An Antibody Fv on a Limpet Lipocalin-Type Protein

The target is a lipocalin/cytosolic fatty-acid binding domain-containing protein from Patellogastropoda, the true limpets. Proteins of this family are typically small β-barrels that enclose a cavity for greasy ligands.

Target sequence: MAALIGKWKKETTDNLGPLMDKMGISDQAKQMISNSNPTVEISQNGDTWNFITTIGDKNRDIKFKLGEEFENNALNGETVKSVITLEGDSMVEKFDWRGKTVTITRKVVDGKLVSTMSTDGVTAVFTLVRNC

The binder is an antibody Fv, a paired heavy (H:) and light (L:) variable domain, numbered sequentially along each chain.

Starting design, VH then VL: VH: QVQLQQSGAELARPGASVKLSCKASGYTFTSWSLSWVKQRTGQGLEWIGENFPFWGSEYHNEKFRGKATLTADKSSSTAYVQLSSLTSEDSAVYFCARNSYEADLAYWGQGTLVTVSA VL: DVLMTQTPLSLPVSLGDQASISCRSSQSLLVSSGNNVLEWYLQKPGQSPKLLIYKASNRASGVPDRFSGSGSGTDFTLKISRVEAEDLGVYYCFQFLELPYTFGGGTKLEIK

A model of the two together, with the target as the first chain:
């Protein structure tokens, strides 16, 4: 899991449109999300993880402990209750959003952060690179 | 405490416009959507649409296209619905409502009565 | 649009009776997670609607256990095991799976 630690910037996405359709996200919000260029800084202090996400002039600082519920944000910015666990070499996050279960996995593959987001049988893939 | 404080009753003439407000408190305004719901006297509920303050975007029911415009002011934590080209069919109580983790219309404002008369 | 059909439109009862209200959707509200994207609301006279049931069968905080929701897919039922005076008003089902979100037409629970 130390491999996740660092600063990351979105490089590519795959299948994001179909995922957002399945989540019922408005056309205006879909355009904004698709055109966003988020950065993520991941750190750990003891048993507390910290994810700092920056999108344009917006900044979100999320702290959590594995296995404990915490507040996070869905793609449209709405508040959700999440739990993150470790499953093998992947970090797995789950939350319910508008009646649907959303699952996010995070794993470093060949030096890139590969994040999947799945609901209702549809999966999008986000690939992030180190942001030095 | 989540609170949604709506603006006072409106009396308007046909063809005019009115802008109704819903001031939110007790939560982070940009982290939750706000819906608007219409209820004509003695009738059921109609979902007008919702505002997404984080992205500054809206979605509305096609039935209300051109009738209702949803906006929000992040600095004042206030959502708005503007009703244009008023007719007697627009006379109703208008509610704002916020979602929760589990439900879409979990917290409701008190409603604003709009009366359109010649 | 998803059509939400409630029956009956009016349900006269005596206090202490069991009441049963039906809601039928024109499309399935069941998602692959096993949840139904269906809610029940009560609007008492002169008040804003209040959430009773979410995900078809879960009682919202503070809702008495005499209220129960059931059903899946397209057919849903709200039951009140012993009607009390505070339960009188208009009940609405609501779907938010498909845009635009839609309410049922309402069921007025009233004294015989």
């Amino acid at each position: 899991m130390a491999a996740l630690i660092g600063k990351w910037k979105k490089e590519t996405t795959d299948n994001l449109g179909p995922l957002m359709d399945k989540m019922g996200i408005s056309d205006q919000a879909k355009q904004m999300i698709s055109n966003s260029n988020p950065t993520v800084e991941i750190s750990q202090n003891g048993d507390t993880w910290n994810f700092i996400t920056t999108i344009g002039d917006k900044n979100r600082d999320i702290k959590f402990k594995l296995g404990e519920e915490f507040e996070n944000n869905a793609l449209n910015g709405e508040t959700v209750k999440s739990v993150i666990t470790l499953e093998g070499d992947s970090m797995v996050e789950k939350f319910d959003w508008r009646g649907k279960t959303v699952t996010i996995t995070r794993k470093v593959v060949d030096g890139k952060l590969v994040s999947t987001m799945s609901t209702d049988g549809v999966t999008a893939v986000f690939t992030l690179v180190r942001n030095c | 405490q989540v609170q949604l404080q709506q603006s006072g009753a409106e009396l308007a003439r046909p063809g005019a416009s009115v802008k109704l407000s819903c001031k939110a408190s007790g939560y982070t305004f940009t982290s939750w959507s706000l819906s608007w719901v219409k209820q004509r006297t003695g009738q059921g509920l109609e979902w007008i649409g919702e505002n997404f303050p984080f992205w500054g975007s809206e979605y509305h029911n096609e039935k209300f296209r051109g009738k209702a415009t949803l906006t929000a002011d992040k600095s004042s934590s206030t959502a708005y619905v503007q009703l244009s080209s008023l007719t007697s069919e627009d006379s109703a109580v208008y509610f704002c409502a916020r979602n929760s983790y589990e439900a879409d219309l979990a917290y409701w404002g008190q409603g604003t009565l709009v009366t359109v008369s010649a | 649009d998803v059509l939400m059909t409630q029956t009956p439109l009016s349900l006269p009862v005596s206090l202490g009776d069991q009441a049963s209200i039906s809601c039928r959707s024109s499309q399935s509200l069941l998602v692959s997670s096993g949840n139904n994207v269906l809610e029940w609301y009560l609007q008492k006279p002169g008040q804003s609607p209040k959430l009773l049931i979410y995900k078809a069968s879960n009682r919202a905080s503070g809702v008495p256990d005499r209220f129960s929701g059931s059903g899946s897919g397209t057919d849903f039922t709200l039951k009140i095991s012993r009607v009390e005076a505070e339960d009188l008003g208009v009940y609405y089902c609501f779907q938010f799976l498909e845009l635009p979100y839609t309410f049922g037409g309402g069921t007025k629970l009233e004294i015989k």

Residues without a prefix belong to the target. The site joins a helix (Q28, A29, M32, I33) to neighbouring strands (among them I55, K58, E71, E78, T79 and K100) and loops (S26, L75, N76, R98, G99, D120). It therefore offers a greasy patch around M32, I33 and I55, and a polar region where acids and bases lie close together. In the starting model the heavy chain covered the first and shared the second with the light chain. The structures and the outcomes alike were computed from modelled complexes, not measured.

Each mutant below was compared with the incumbent, the best design so far. A mutant that came out ahead became the new incumbent; otherwise its replacements were dropped.

1. The first mutant combined H:W55→A in CDR-H2 with L:S33→Y in CDR-L1. The predicted effect was strongly negative, and the starting design stayed the incumbent. H:W55 had packed against M32, I33, I55 and N76, and its side chain had hydrogen-bonded to the backbone of L75 and N76. L:S33 had only grazed G99, T101 and D120. The mutant's modelled pose was too uncertain to compare contacts, but alanine is far too small to fill a tryptophan's place, which probably contributed.

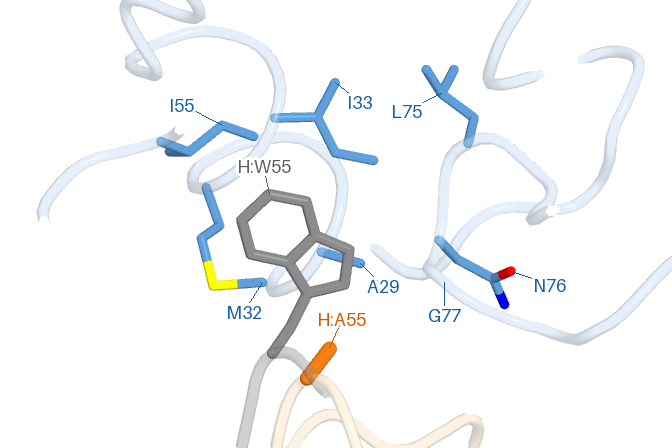
H:W55→A, with the old side chain in gray, the new one in orange and target residues including M32, I33, I55 and N76 in blue. Each close-up shows one of several predicted models, with close polar atoms joined by dashes; some don't hold up in repeat predictions, and the text doesn't count them.

2. Next came H:S31→G in CDR-H1 and H:Y101→F in CDR-H3. This mutant was a far better predicted binder and became the incumbent. Position 31 held T79 through its backbone, and those bonds survived in glycine. At position 101 the ring still lay against E71, T79, V80 and K81, but the hydrogen bond to E71 went with the hydroxyl. Perhaps burying a purely nonpolar ring was less costly; the contacts do not settle it, and the two replacements were not separated.

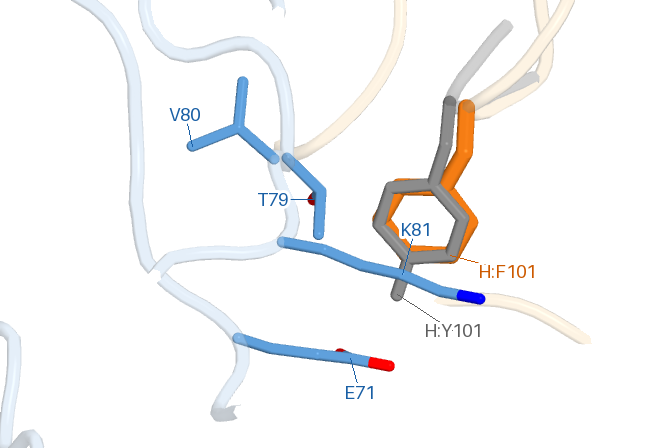
H:Y101→F beside target residues E71, T79, V80 and K81.

3. H:F54→W in CDR-H2 was joined by L:Y101→D in CDR-L3. The pair came out behind in the prediction, so the incumbent stood. The larger ring at H:54 covered the same K58, R60 and G77. At L:101, a hydrogen bond to R98 became a salt bridge, and H:D104 also paired with R98. Against that, H:S33 lost its hydrogen bond to R98, and L:S33 lost one to the backbone of G99. It may be that the added charge pairing did not repay the lost polar contacts.

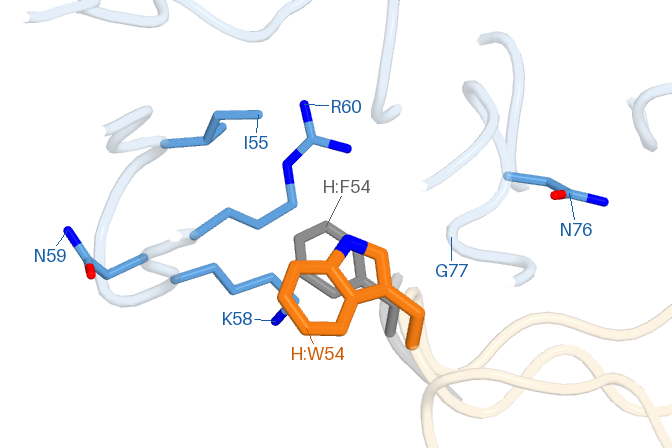
H:F54→W beside target residues K58, R60 and G77.

4. Two neighbours in CDR-H1 changed together: H:G31→Y and H:W32→F. The mutant was a much poorer predicted binder and was set aside. Little in the contacts accounts for this. The backbone of H:31 still bonded to T79, and the ring at H:32 still touched T79. Phenylalanine is smaller than tryptophan and may have filled the space less well, but the bulk added at H:31 could equally be to blame.

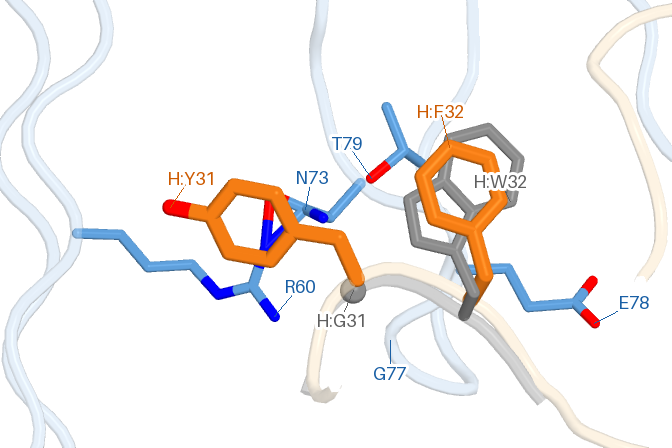
H:G31→Y and H:W32→F beside target residues G77, E78 and T79.

5. H:W32→L returned to the same CDR-H1 position, this time with H:N99→D in CDR-H3. Again the predicted effect was strongly negative, and the incumbent was unchanged. H:W32 had lain against T79, while the side chain of H:N99 had hydrogen-bonded to E78. No dependable pose emerged for the mutant, so its contacts cannot be read. A plausible part of the cause is that aspartate brings a negative charge towards the negative E78.

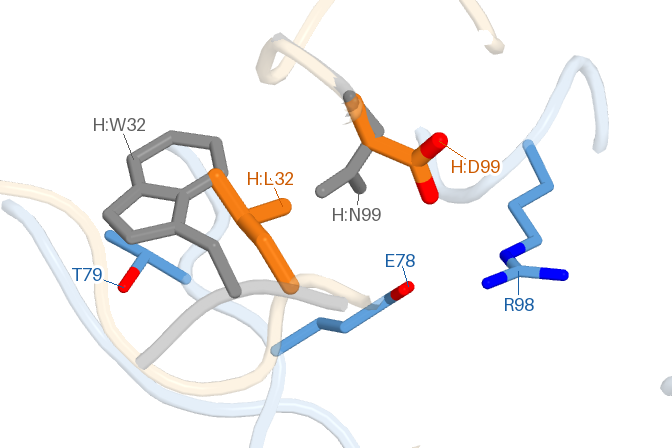
H:N99→D and H:W32→L beside target residues E78, T79 and R98, with the mutant laid onto the earlier design's pose.

6. This mutant carried H:E58→A in CDR-H2 and L:V37→L in CDR-L1. It came out ahead in the prediction, and both replacements were carried forward. The backbone of H:58 lost its hydrogen bond to Q28, and nearby H:Y59 drew away from S26. On the other side, L:L37 packed against G99, which valine had scarcely met, and H:D104 formed a salt bridge with R98. Leucine's extra length probably helped it reach G99, though the pair does not show which replacement mattered more.

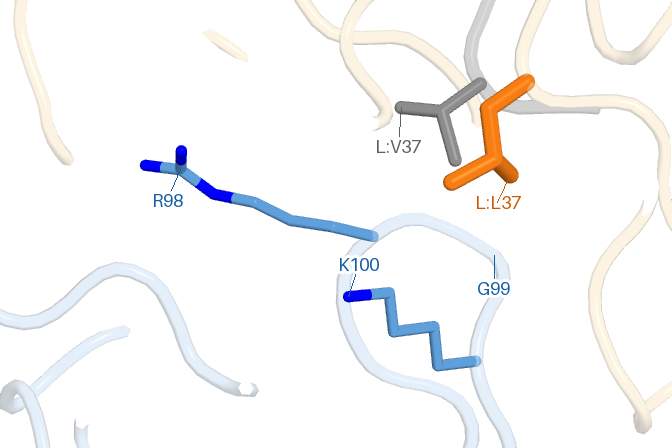
L:V37→L beside target residues R98, G99 and K100.

7. H:S33→A in CDR-H1 was combined with H:F54→Y in CDR-H2. The result was a poorer predicted binder, and the incumbent held. The serine side chain had hydrogen-bonded to both E78 and R98; alanine merely sat near them. Tyrosine at H:54 kept the packing against K58 and G77, and its backbone gained a hydrogen bond to K58. The likelier weakness in this setting was the lost hydroxyl beside two charged residues.

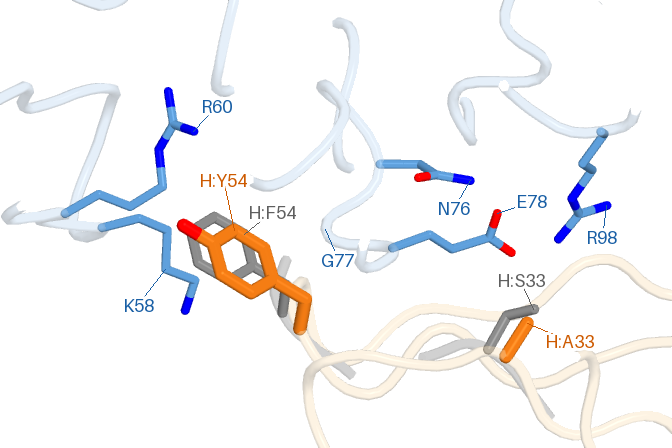
H:F54→Y and H:S33→A beside target residues K58, G77, E78 and R98.

8. Two acids were introduced, H:F54→D in CDR-H2 and H:N99→E in CDR-H3. The mutant fell far behind in the prediction and was not kept. H:D54 still touched K58 and G77 and formed salt bridges with K58 and R60. H:E99 paired with R98 but lay close to E78, which carries the same charge, where asparagine had made a hydrogen bond. That repulsion may have outweighed the new salt bridges. The light chain also lost the packing of L:V31 against K100.

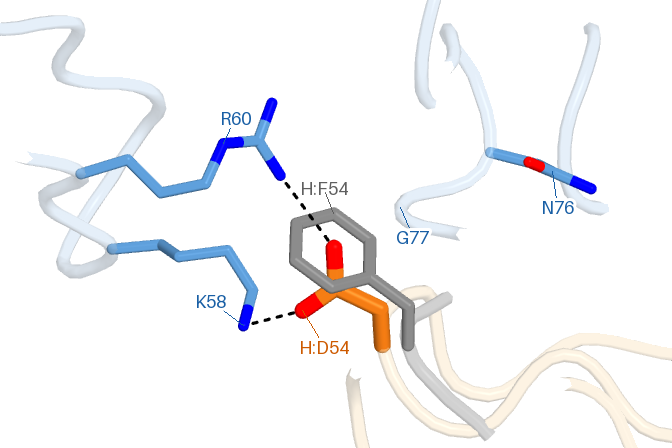
H:F54→D beside target residues K58, R60 and G77.

9. Two tyrosines entered CDR-L1: L:V31→Y and L:L37→Y. The predicted effect was negative, and the incumbent remained. On paper the new side chains did well: L:Y31 packed against G99 and K100 and hydrogen-bonded to K100 and D120, while L:Y37 packed against R98 and bonded to the backbone of R98 and G99. Yet the salt bridge from H:D104 to R98 and the bond from L:N35 to the backbone of G99 both disappeared. Perhaps the larger rings disturbed their neighbours.

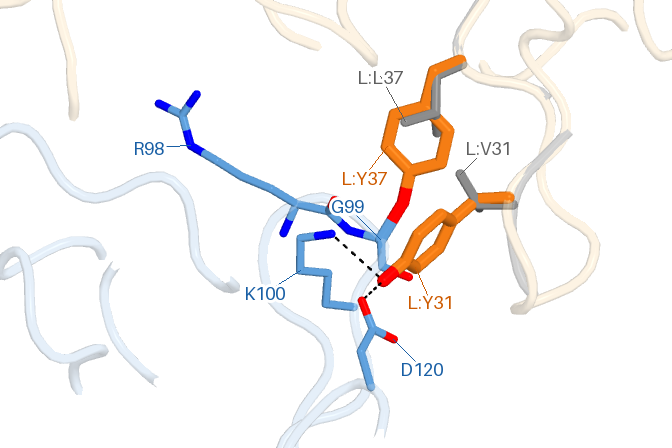
L:V31→Y and L:L37→Y beside target residues R98, G99, K100 and D120, with the old binder laid onto the new pose.

10. H:F52→P in CDR-H2 was paired with L:Y101→R in CDR-L3. This was a far poorer predicted binder, and neither replacement was retained. Proline largely lost the packing of H:F52 against N76, although the adjacent H:P53 now met G77 and E78. At L:101, a hydrogen bond to R98 gave way to a second positive charge close by. That repulsion is a reasonable suspect, but the proline cannot be cleared.

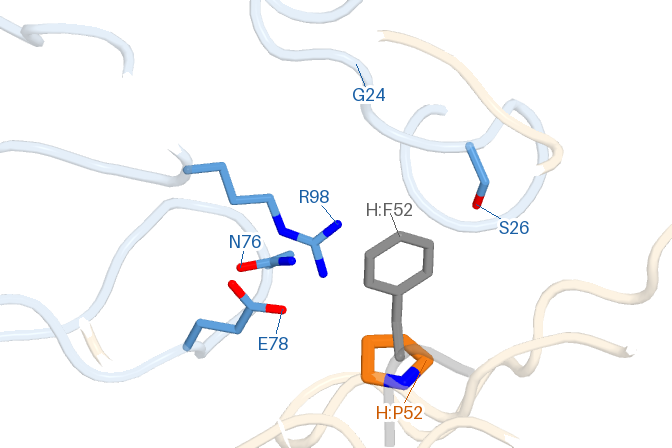
H:F52→P beside target residues S26, N76 and E78.

11. H:F52→Y and H:G56→D both fell in CDR-H2. The prediction barely moved, and the incumbent was kept. The ring at H:52 shifted its packing from N76 to S26, while H:D56 found no lasting partner on the target. One modest contact had apparently been exchanged for another.

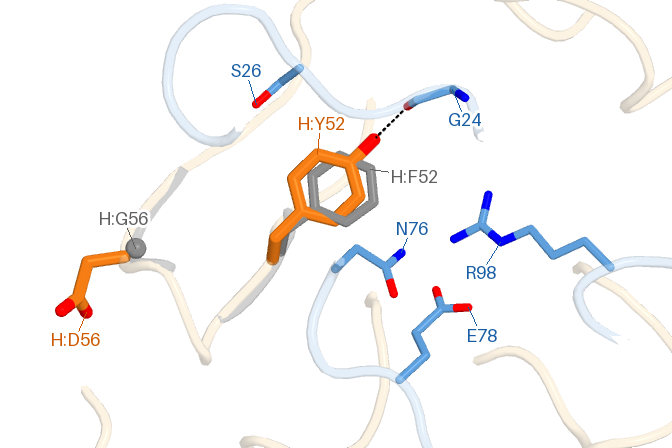
H:F52→Y and H:G56→D beside target residues G24, S26 and N76.

12. Three heavy-chain replacements came together: H:S33→A, H:F52→E and H:F54→Y. The mutant was a better predicted binder and became the incumbent. Since H:S33→A/H:F54→Y had come out behind on this same background in trial 7, the difference can be assigned to H:F52→E, at least alongside the other two. Its side chain hydrogen-bonded to both the side chain and the backbone of S26, a polar match that phenylalanine could not offer. H:W55 also regained I55, and the backbone of H:A58 regained Q28, while H:D104 lost R98.

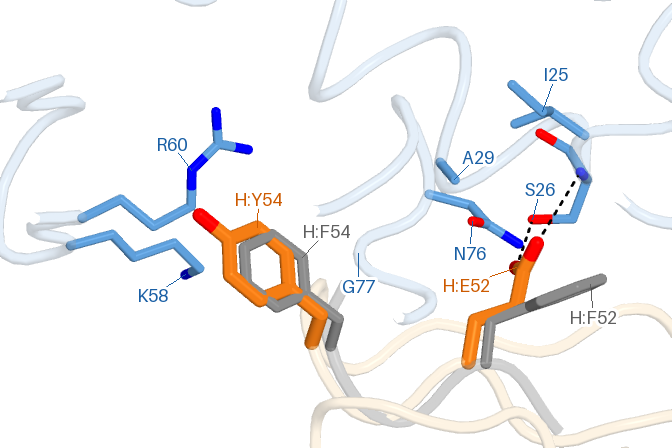
H:F54→Y and H:F52→E beside target residues S26, K58 and G77.

13. H:T30→H in CDR-H1 accompanied H:Y54→P in CDR-H2. The predicted effect was negative and large, leaving the incumbent in place. Histidine stayed as marginal to G77 as threonine had been. Proline kept G77 but lost K58, presumably because it has no aromatic ring to cover the lysine. Nearby, H:W55 lost its packing against I55 and exchanged its bond to the backbone of L75 for one to N76, and the backbone of H:A58 let go of Q28.

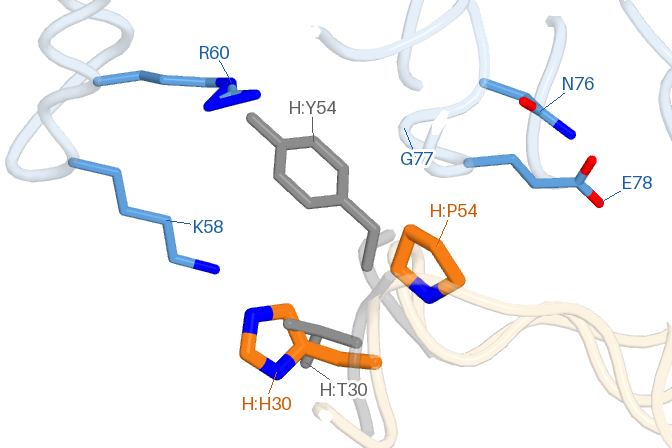
H:Y54→P and H:T30→H beside target residues K58, G77 and E78.

14. H:S57→R in CDR-H2 was tested with L:S32→A in CDR-L1. The mutant came out far behind in the prediction and was dropped. H:S57 had packed against Q28 and A29, and L:S32 had held D120 through both its backbone and its side chain. The mutant's pose was not reliable enough to interpret. Still, a long, charged arginine is a poor stand-in for a small serine in close contact, and alanine cannot replace the side-chain bond to D120.

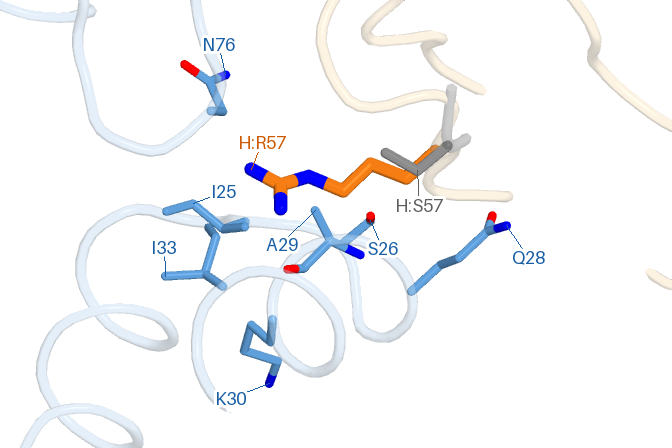
H:S57→R beside target residues S26, Q28 and A29, with the mutant laid onto the earlier design's pose.

15. H:Y59→G in CDR-H2 was joined by H:D104→R in CDR-H3. The two designs were predicted to be about equal, so the incumbent stayed. Glycine gave up most of tyrosine's contact with S26. H:R104 formed a salt bridge with E78 and packed against R98, whose charge it shares. Attraction and repulsion may roughly have cancelled.

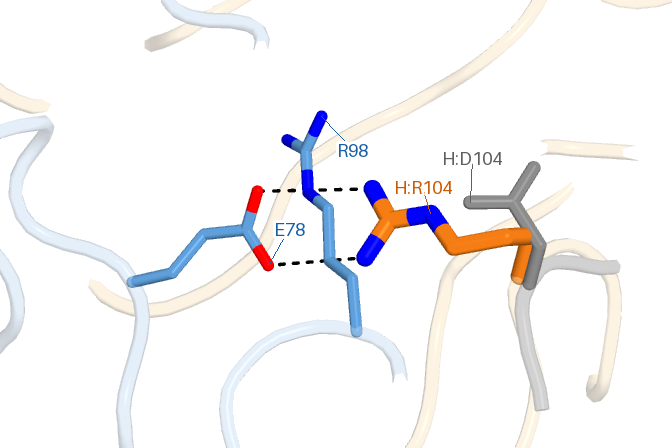
H:D104→R beside target residues E78 and R98.

16. Serine replaced an aromatic residue in each chain: H:F101→S in CDR-H3 and L:F96→S in CDR-L3. This was a much poorer predicted binder, and the incumbent was untouched. H:F101 had covered T79, V80 and K81, and L:F96 had lain against R98; neither serine kept a steady contact. Small, polar serine probably could not replace the lost ring surface, though the two losses cannot be weighed separately.

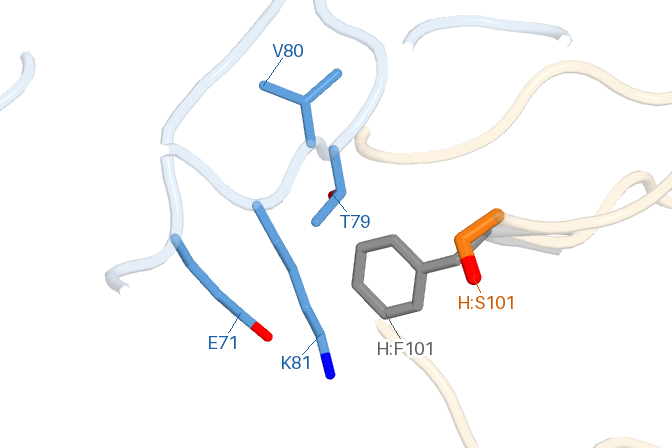
H:F101→S beside target residues T79, V80 and K81.

17. H:W55→Y in CDR-H2 was combined with L:L37→Y in CDR-L1. The predicted effect was strongly negative, and the incumbent again stood. H:W55 had reached A29, M32, I33, I55 and N76 and bonded to the backbone of L75; L:L37 had packed against G99 and K100. With no trustworthy pose for the mutant, the cause is uncertain, but tyrosine is smaller than tryptophan and may fill the greasy patch less completely.

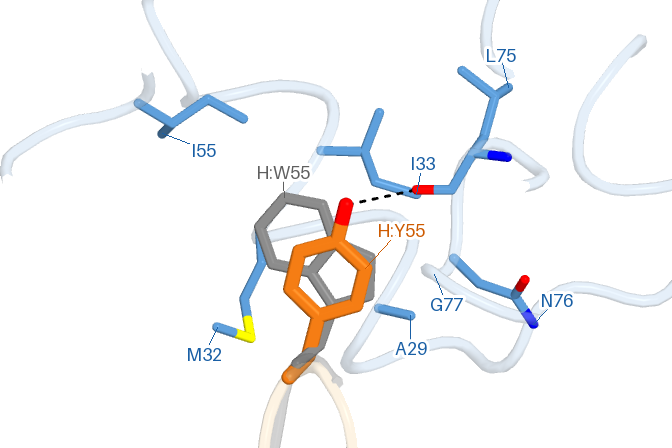
H:W55→Y beside target residues M32, I33, I55, L75 and N76.

The overall best was the mutant from trial 12, predicted to bind far better than the starting design. It carries H:S31→G/H:F52→E/H:S33→A/H:F54→Y/H:E58→A/H:Y101→F and L:V37→L, and its modelled interface is a confident one.

Final design, VH then VL: VH: QVQLQQSGAELARPGASVKLSCKASGYTFTGWALSWVKQRTGQGLEWIGENEPYWGSAYHNEKFRGKATLTADKSSSTAYVQLSSLTSEDSAVYFCARNSFEADLAYWGQGTLVTVSA VL: DVLMTQTPLSLPVSLGDQASISCRSSQSLLVSSGNNLLEWYLQKPGQSPKLLIYKASNRASGVPDRFSGSGSGTDFTLKISRVEAEDLGVYYCFQFLELPYTFGGGTKLEIK

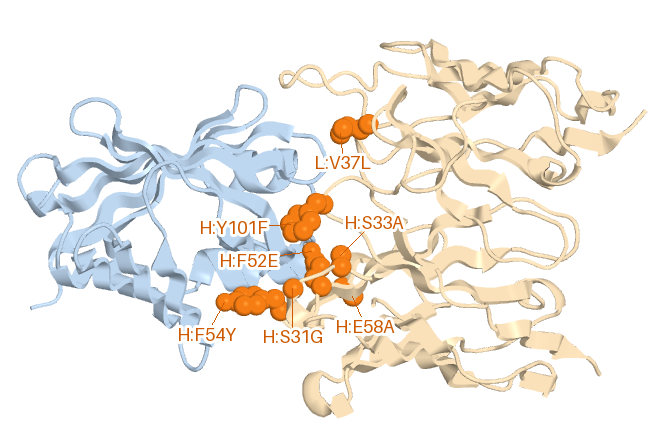
The whole final complex, with the target in pale blue, the binder in pale orange and the side chains that differ from the start as orange spheres.

What the predictions favor at this site is, first, a large aromatic anchor on the greasy patch. H:W55 fills that role, and both mutants that replaced it fell far behind, though each carried a second replacement. H:W32, against T79, has similar support with the same reservation. H:101 favors a ring over T79, V80 and K81, with phenylalanine in the best design. H:54 suits phenylalanine or tyrosine over K58 and G77; proline and aspartate appeared only in mutants that did much worse.

The clearest single lesson is H:52, where glutamate's hydrogen bonds to S26 improved the prediction alongside H:A33 and H:Y54. Around E78 and R98, charge needs care. Uncharged asparagine at H:99 is favored over an acid facing E78, and tyrosine at L:101 over a second positive charge beside R98. A salt bridge there is no guarantee of a gain, as L:Y101→D suggested. On the light chain, leucine at L:37 suits G99 better than tyrosine in the pairs tried, and serine at L:32 appears worth keeping for D120. H:E50 with R98 and L:K55 with D96 are salt bridges in the final model that were never tested.

The things to avoid are shrinking the aromatic anchors, placing like charges together and trusting a longer list of contacts by itself. Because most replacements were made in pairs, these remain preferences of the predictions, not settled rules.